A phenylalanine on a helix of the bacterial UPF0178 protein Mlg_1612 was the most distinctive residue of this binding site. Methionines and a leucine lay near it, with polar and charged residues to either side. The starting binder, a miniprotein of 88 residues, laid two helices against this surface. The structures and binding effects described here were all inferred by computation, and none was observed experimentally.

Target sequence: MSIWVDADACPGVIKELLFRAAERTRTPLILVANQPVRVPRSRYVRRVQVAPGFDVADNEIVRCVEPGDLVITADIPLAAEVIAKGAHALNPRGERYTTSNIKARLNMRDFMDTLRASGVDTGGAPAMSQRDRQAFANELDRFLTANR

Starting binder: GPSKPEKLEIVAEQTVKFLARAEQQHRDSKASARRRYEERLAAGGASGLTPEQSKAKFERELAEADAILAERIEELREVAIKAQRKYG

Structure prediction before any mutation:
């Protein structure tokens, strides 16, 4: 079981949590990026360089992910694709995406996109709080513990 | 672009459409959970679950569907409150 993340899209504080969890649990962590990304020296943490472009990192993750792997993403379409391949998806704010909730999440995303396209200000995403970081760490630990 | 009253109308119209879709998805989820439960009972021991375990799984799936809808409704309420404050 490996952890996959688009490092260009992942908040730095979440990457730090991932580095520590991967080392602690001896779990392979693969950071896919088109920009140089600094990673710790670790037998468990590696980087995959991809070409620049919209969705290039996401497509690489979908291509490589295996059943049982964990993908860290806020991108609901990516989460849906990896779940369809038998992988798991965890949002940087600590929400698990599942077969039971993914359609509802897509529906809410479409609703918000429709409002924005119509000129309605829906507000930006809230800044990532300490509560969000703790929720992510807790859910990550729960996943890694259950997957021993 | 649209006026403030027009933005409120857009939010109201899209809210009705979203809620209808969310409620249909909720019904579909419960129907699917019931179908899987009935299939497990029909499979008997081959399902790998006792009748009690199978019922508990079904009940958890129903509760999850309810929680998902409730969360969507709460998010929708927040959008409506913000729109009313900004454009009302």

The phenylalanine was the target's Phe111, and the binder's Gln14, Phe18, Leu76 and Val79 gathered around it. Every residue numbered above 88 in what follows belongs to the target. Each mutant was made from the best design so far, called the parent, and compared with it.

The first mutant was Arg21Lys, in the binder's first helix, where the arginine only grazed the target's Asn107. The predicted hold on the target was neither tighter nor looser. Lysine rested against Asn107, so one long, positive side chain apparently served as well as the other. The parent kept its arginine.

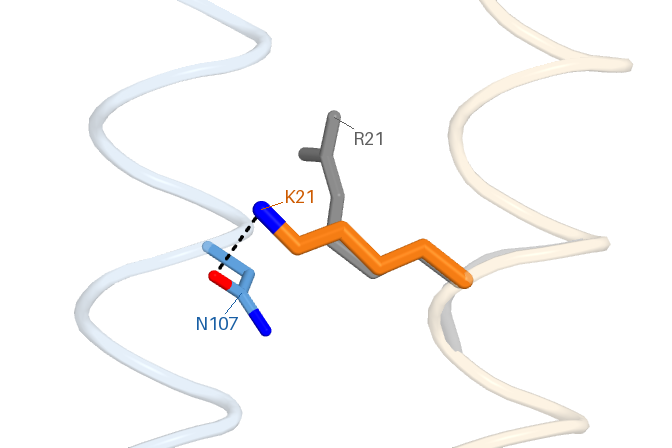
Arg21Lys beside Asn107, with the old side chain in gray, the new one in orange and the target's residues in blue. Each close-up shows one of several predicted models, with close polar atoms joined by dashes; the discussion ignores those that don't recur across predictions.

Phe18Met replaced a first-helix ring that lay against the target's Asn107, Met108 and Phe111. Predicted binding went down steeply, and the mutant was discarded. No reliable bound arrangement emerged, so there were no new contacts to inspect. Methionine is hydrophobic but flexible, and it probably could not supply the broad, rigid face that phenylalanine presented to the target's own ring.

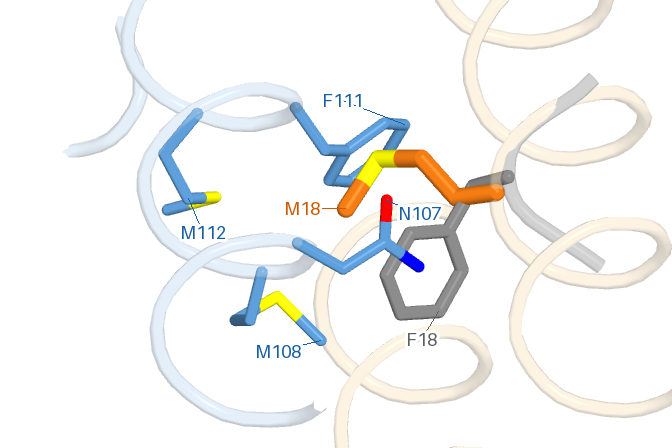
Phe18Met drawn on the parent's pose, with the target's Asn107, Met108, Phe111 and Met112.

Lys7Glu + Ile10Val altered the start of the same helix. Lys7 had hydrogen bonded to the backbone of the target's Gly119 and leaned on Val120, while Ile10 touched Ser118. In the model, binding moved far below the parent's. The mutant had no dependable pose and was dropped. Glutamate cannot donate lysine's hydrogen bond and valine is shorter than isoleucine, but this pair could not separate the two effects.

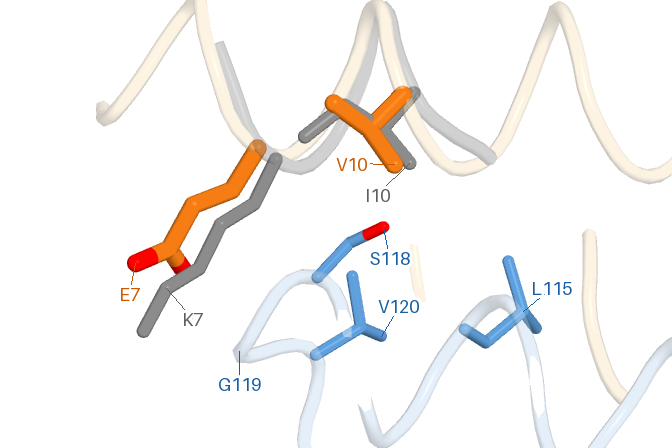
Lys7Glu + Ile10Val drawn on the parent's pose, with the target's Leu115, Ser118, Gly119 and Val120.

The next substitution was Ile10Glu, again at the binder residue resting on Ser118. Its computed effect was a much looser hold, with no trustworthy placement on the target, and isoleucine stayed. A carboxylate is costly to remove from water, which may have made it a poor neighbor for the target's nearby Leu115 and Val120.

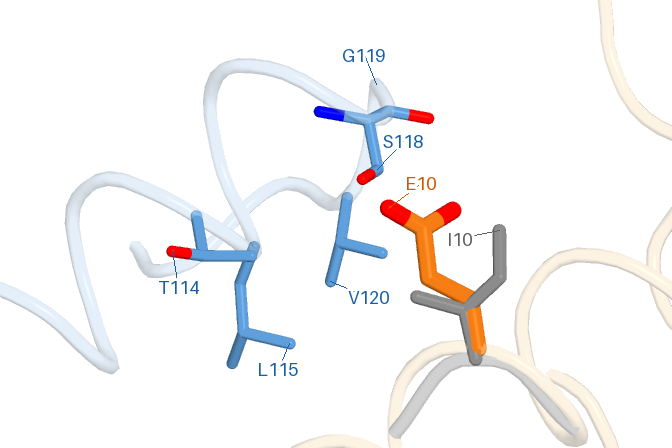
Ile10Glu drawn on the parent's pose, with the target's Thr114, Leu115, Ser118, Gly119 and Val120.

Ile10Val was then made alone, shortening the side chain on Ser118 by one carbon. Predicted binding fell sharply, the pose was again uncertain, and the parent stood. This substitution was therefore sufficient to account for the earlier double mutant, leaving the effect of Lys7Glu unknown. Since valine is uncharged, position 10 seemed to depend on size and shape as well as hydrophobicity.

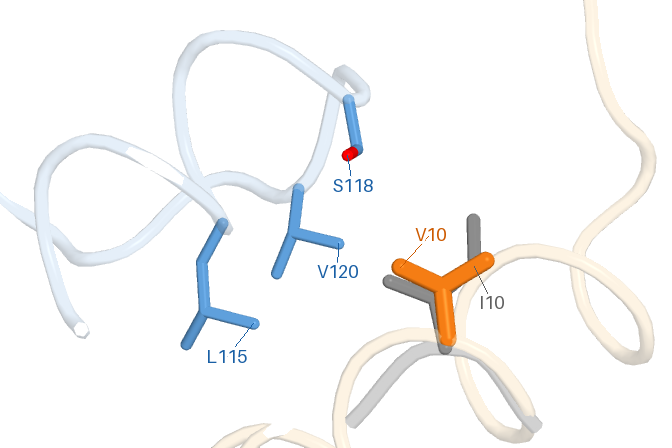
Ile10Val drawn on the parent's pose, with the target's Leu115, Ser118 and Val120.

Pro2Tyr + Gln25Met combined a loop position that brushed the target's Ser118 with a first-helix position that touched Lys103. According to the model, binding remained about level with the parent's. Tyr2 settled on Ser118, Met25 reached Lys103, Ala104 and Asn107, and the binder's Tyr87 picked up Val120. The broader contact brought no evident benefit, and neither substitution was retained.

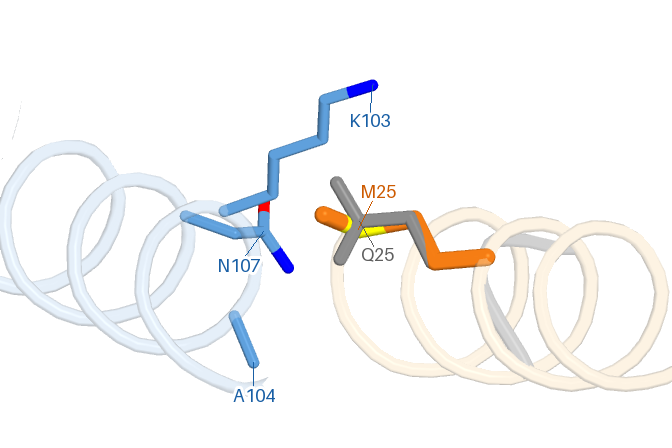
Gln25Met with the target's Lys103, Ala104 and Asn107.

Arg72Thr lay in the binder's second helix, where the arginine had pressed against the target's Ala104, Arg105 and Met108. The predicted hold became tighter, and this mutant became the parent. Threonine only skimmed Met108, while the binder's Leu76 now packed against that methionine. Arg72 had held its positive charge close to that of Arg105, so relief of repulsion was a likely cause, perhaps helped by the extra room for Leu76.

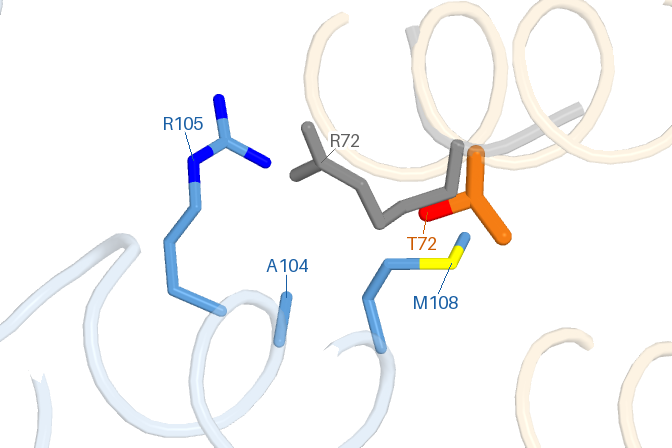
Arg72Thr with the target's Ala104, Arg105 and Met108.

His26Met + Ile68Val changed one residue in each helix. His26 had no lasting contact with the target, and Ile68 lay on Asn101. Binding was predicted to stay put. Met26 likewise made no stable contact and Val68 still reached Asn101, which suggested that the interface had hardly changed. The parent was left as it was.

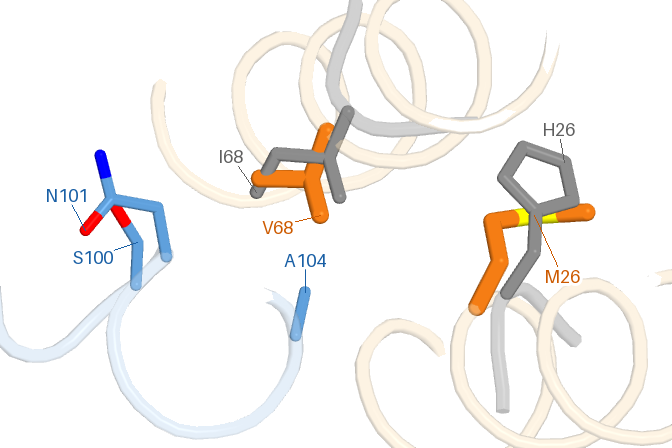
His26Met + Ile68Val with the target's Ser100, Asn101 and Ala104.

Glu75Leu + Lys86Asn removed two charges from the second helix. Glu75 had rested on the target's Met108, and Lys86 had formed a salt bridge with Asp121. Modelled binding moved downward, and the pair was set aside. Leu75 still touched Met108, but Asn86 scarcely reached Asp121 and the binder's Leu76 lost its contact with Met108. The broken salt bridge was a plausible cause, although the leucine could also have contributed.

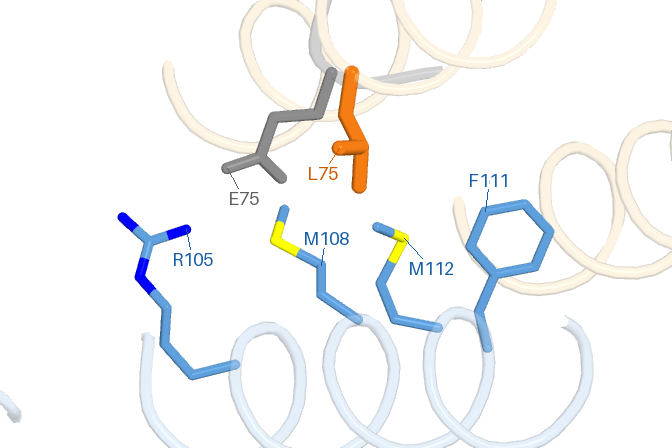
Glu75Leu with the target's Arg105, Met108, Phe111 and Met112.

In Ile10Leu + Tyr87Thr, the binder exchanged the isoleucine on Ser118 and a second-helix tyrosine that hydrogen bonded to the backbone of Asp121. The hold was computed to be looser, so both old residues stayed. Leu10 made only glancing contact with Leu115, Ser118 and Val120, Thr87 had no steady partner, and the binder's Val79 came away from Phe111. Either the altered branching at position 10 or the lost hydrogen bond could have been responsible.

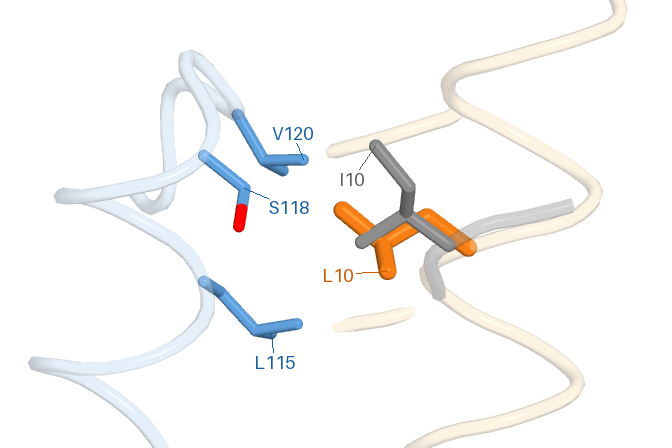
Ile10Leu with the target's Leu115, Ser118 and Val120.

Pro2Thr + Arg21Val revisited two binder positions. Pro2 still brushed Ser118, and in this parent Arg21 hydrogen bonded to the target's Asn107. Predicted binding went neither up nor down, and the pair was not adopted. Thr2 and Val21 touched those same residues only lightly. The arginine's hydrogen bond appeared dispensable, possibly because water could satisfy both partners about as well.

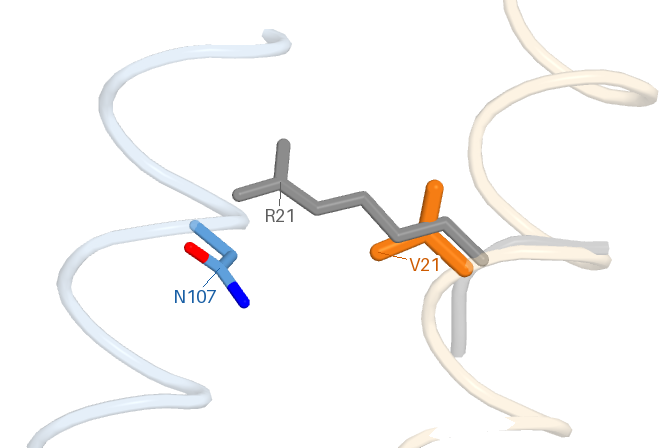
Arg21Val beside the target's Asn107.

Gln25Ile + Lys86Arg acted at opposite ends of the site. Gln25 had touched the target's Lys103 and hydrogen bonded to Asn107, while Lys86 paired with Asp121. By the model's estimate, binding moved upward, and this mutant became the parent. Ile25 packed against Lys103 and Asn107, and Arg86 preserved the salt bridge. The binder's Phe18 traded Met108 for Asp110 and gained a backbone hydrogen bond with Asn107, while its Glu71 no longer sat close to the like-charged Glu95. Isoleucine may have suited the hydrocarbon stem of Lys103, and arginine's broad charged group may have suited Asp121, but the credit could not be divided.

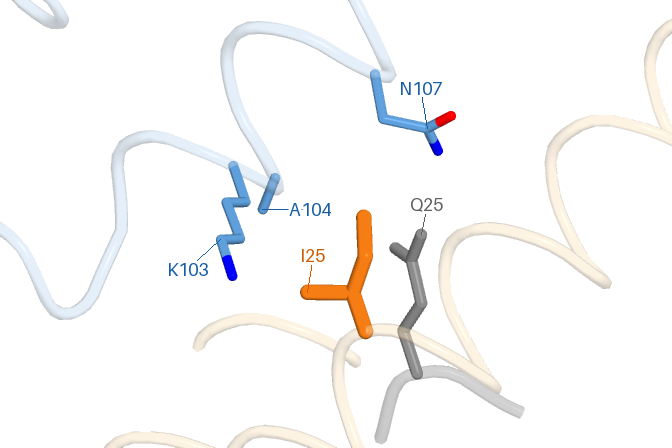
Gln25Ile with the target's Lys103, Ala104 and Asn107.

Ser32Asp + Leu49Met involved a first-helix residue and a loop residue of the binder, neither in regular contact with the target. The expected hold was essentially unchanged. The new side chains also stayed clear of the target, which probably explained the indifference, and they were not carried forward.

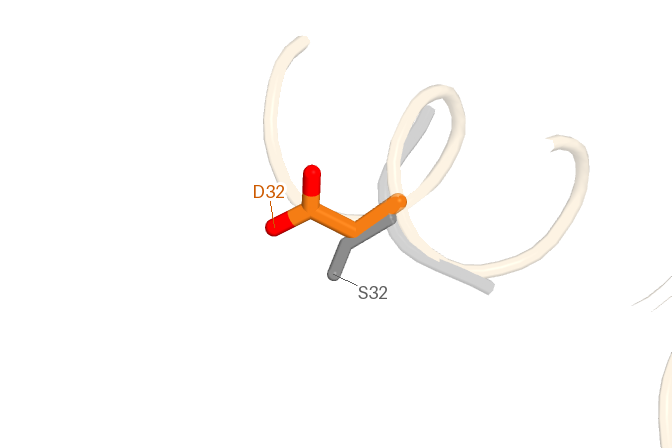
Ser32Asp, with no target residue close enough to be drawn.

Ala22Asn + Ile25Asn put two amides on the first helix, where Ala22 had grazed the target's Asn107 and Ile25 had covered Lys103 and Asn107. Predicted binding went down, and the parent was kept. Asn22 brushed Ala104 and Asn107, while Asn25 held only Lys103. The binder's Phe18 returned to Met108, losing Asp110 and the backbone hydrogen bond, and Leu76 left Met108. The short polar side chains seemingly could not sustain the parent's packing, although neither was tested alone.

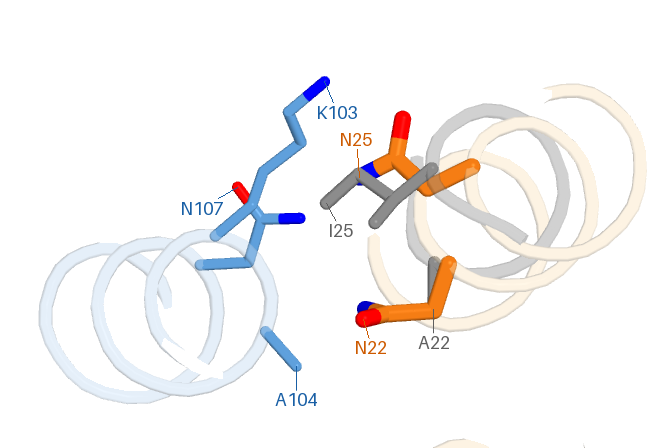
Ala22Asn + Ile25Asn with the target's Lys103, Ala104 and Asn107.

Ile68Val + Glu71Gln fell in the second helix. Here Ile68 lay against the target's Ser100 and Asn101, and Glu71 just reached Arg105. In the model, binding stayed close to the parent's. Val68 kept Asn101 but lost Ser100, and Gln71 made slight contact with Glu95 and Arg105. This edge of the interface appeared tolerant, and neither substitution was kept.

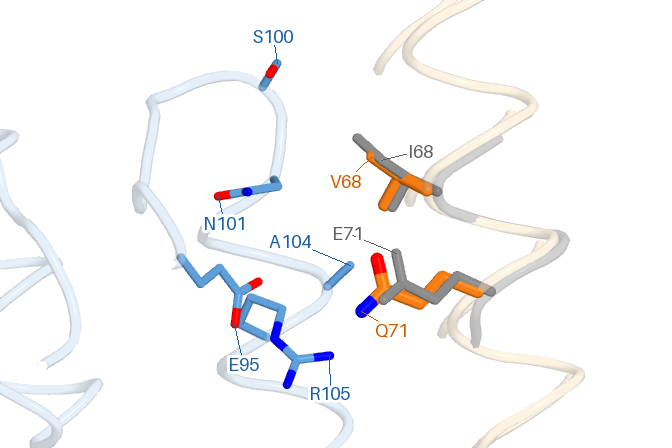
Ile68Val + Glu71Gln with the target's Glu95, Ser100, Asn101, Ala104 and Arg105.

Ile25Val + Arg86Lys shortened the binder residue on Lys103 and Asn107 and restored lysine opposite Asp121. The predicted hold loosened, and the mutant was rejected. Lys86 still formed the salt bridge, but Val25 no longer reached Asn107. Phe18 again slipped back to Met108, giving up Asp110 and the backbone hydrogen bond. The same shift had occurred in the asparagine mutant with Arg86 present, which hinted that Ile25 supported the arrangement, without excluding a contribution from Arg86.

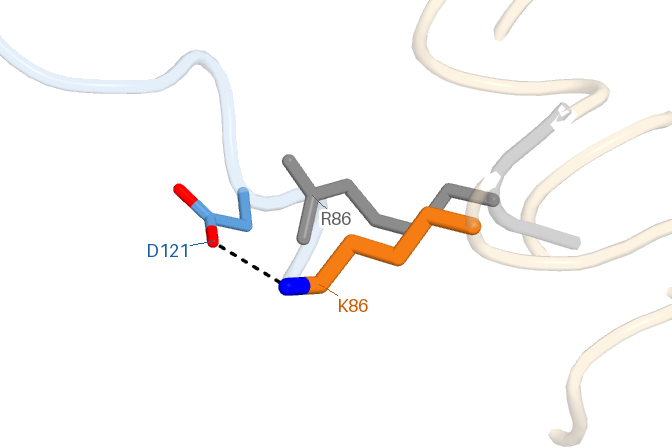
Arg86Lys opposite the target's Asp121.

Gln14Tyr placed a ring on the first helix, where glutamine had lain against the target's Phe111, Thr114 and Leu115. Computed binding stayed about where it was. Tyrosine touched the same residues, and the binder's Ile10 gained contact with Val120. The contacts did not explain why an aromatic ring on this largely hydrophobic patch brought no advantage. Glutamine was retained.

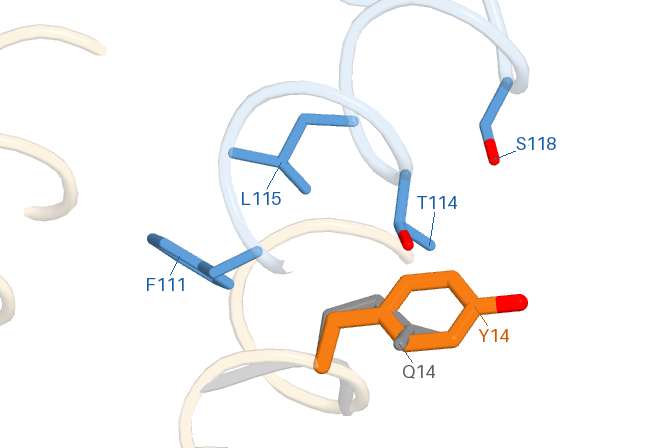
Gln14Tyr with the target's Phe111, Thr114, Leu115 and Ser118.

The best design overall carried Gln25Ile + Arg72Thr + Lys86Arg. It was predicted to bind far better than the starting design, and its interface was modelled with confidence.

Final binder: GPSKPEKLEIVAEQTVKFLARAEQIHRDSKASARRRYEERLAAGGASGLTPEQSKAKFERELAEADAILAETIEELREVAIKAQRRYG

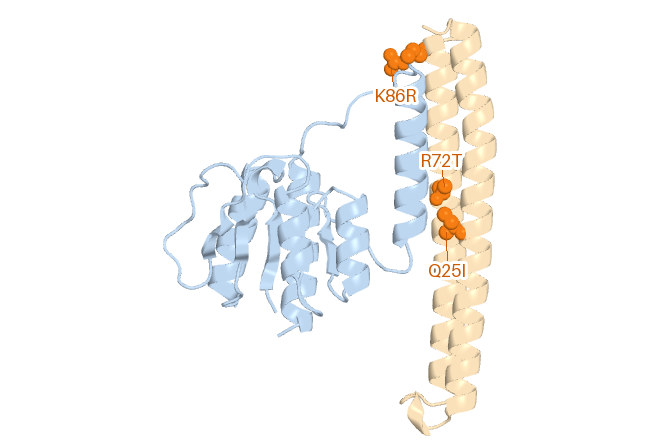
The final complex, with the target in pale blue, the binder in pale orange and the side chains that differ from the start as orange spheres.

Taken together, the predictions favored a binder that enclosed the target's Phe111 and its neighboring methionines. The binder's Phe18, Leu76 and Val79 supplied hydrophobic packing there, with glutamine or tyrosine acceptable at position 14. Position 18 appeared to need its ring, and position 10, beside the target's Ser118, preferred isoleucine. Methionine at 18 and valine or glutamate at 10 were the clearest substitutions to avoid.

Around that core, the predictions favored small, neutral threonine over arginine at binder position 72, away from a charge clash with the target's Arg105. They also favored isoleucine at 25, long enough to span Lys103 and Asn107, together with arginine at 86 facing Asp121. Mutants that shortened position 25, broke that salt bridge or removed Tyr87's hydrogen bond all had weaker predicted binding, though each carried a second substitution. Binder positions 2, 21, 68 and 71 tolerated the replacements tried. Added contact alone was a poor guide, since the model rewarded a close fit at a few positions and compatible charges around them.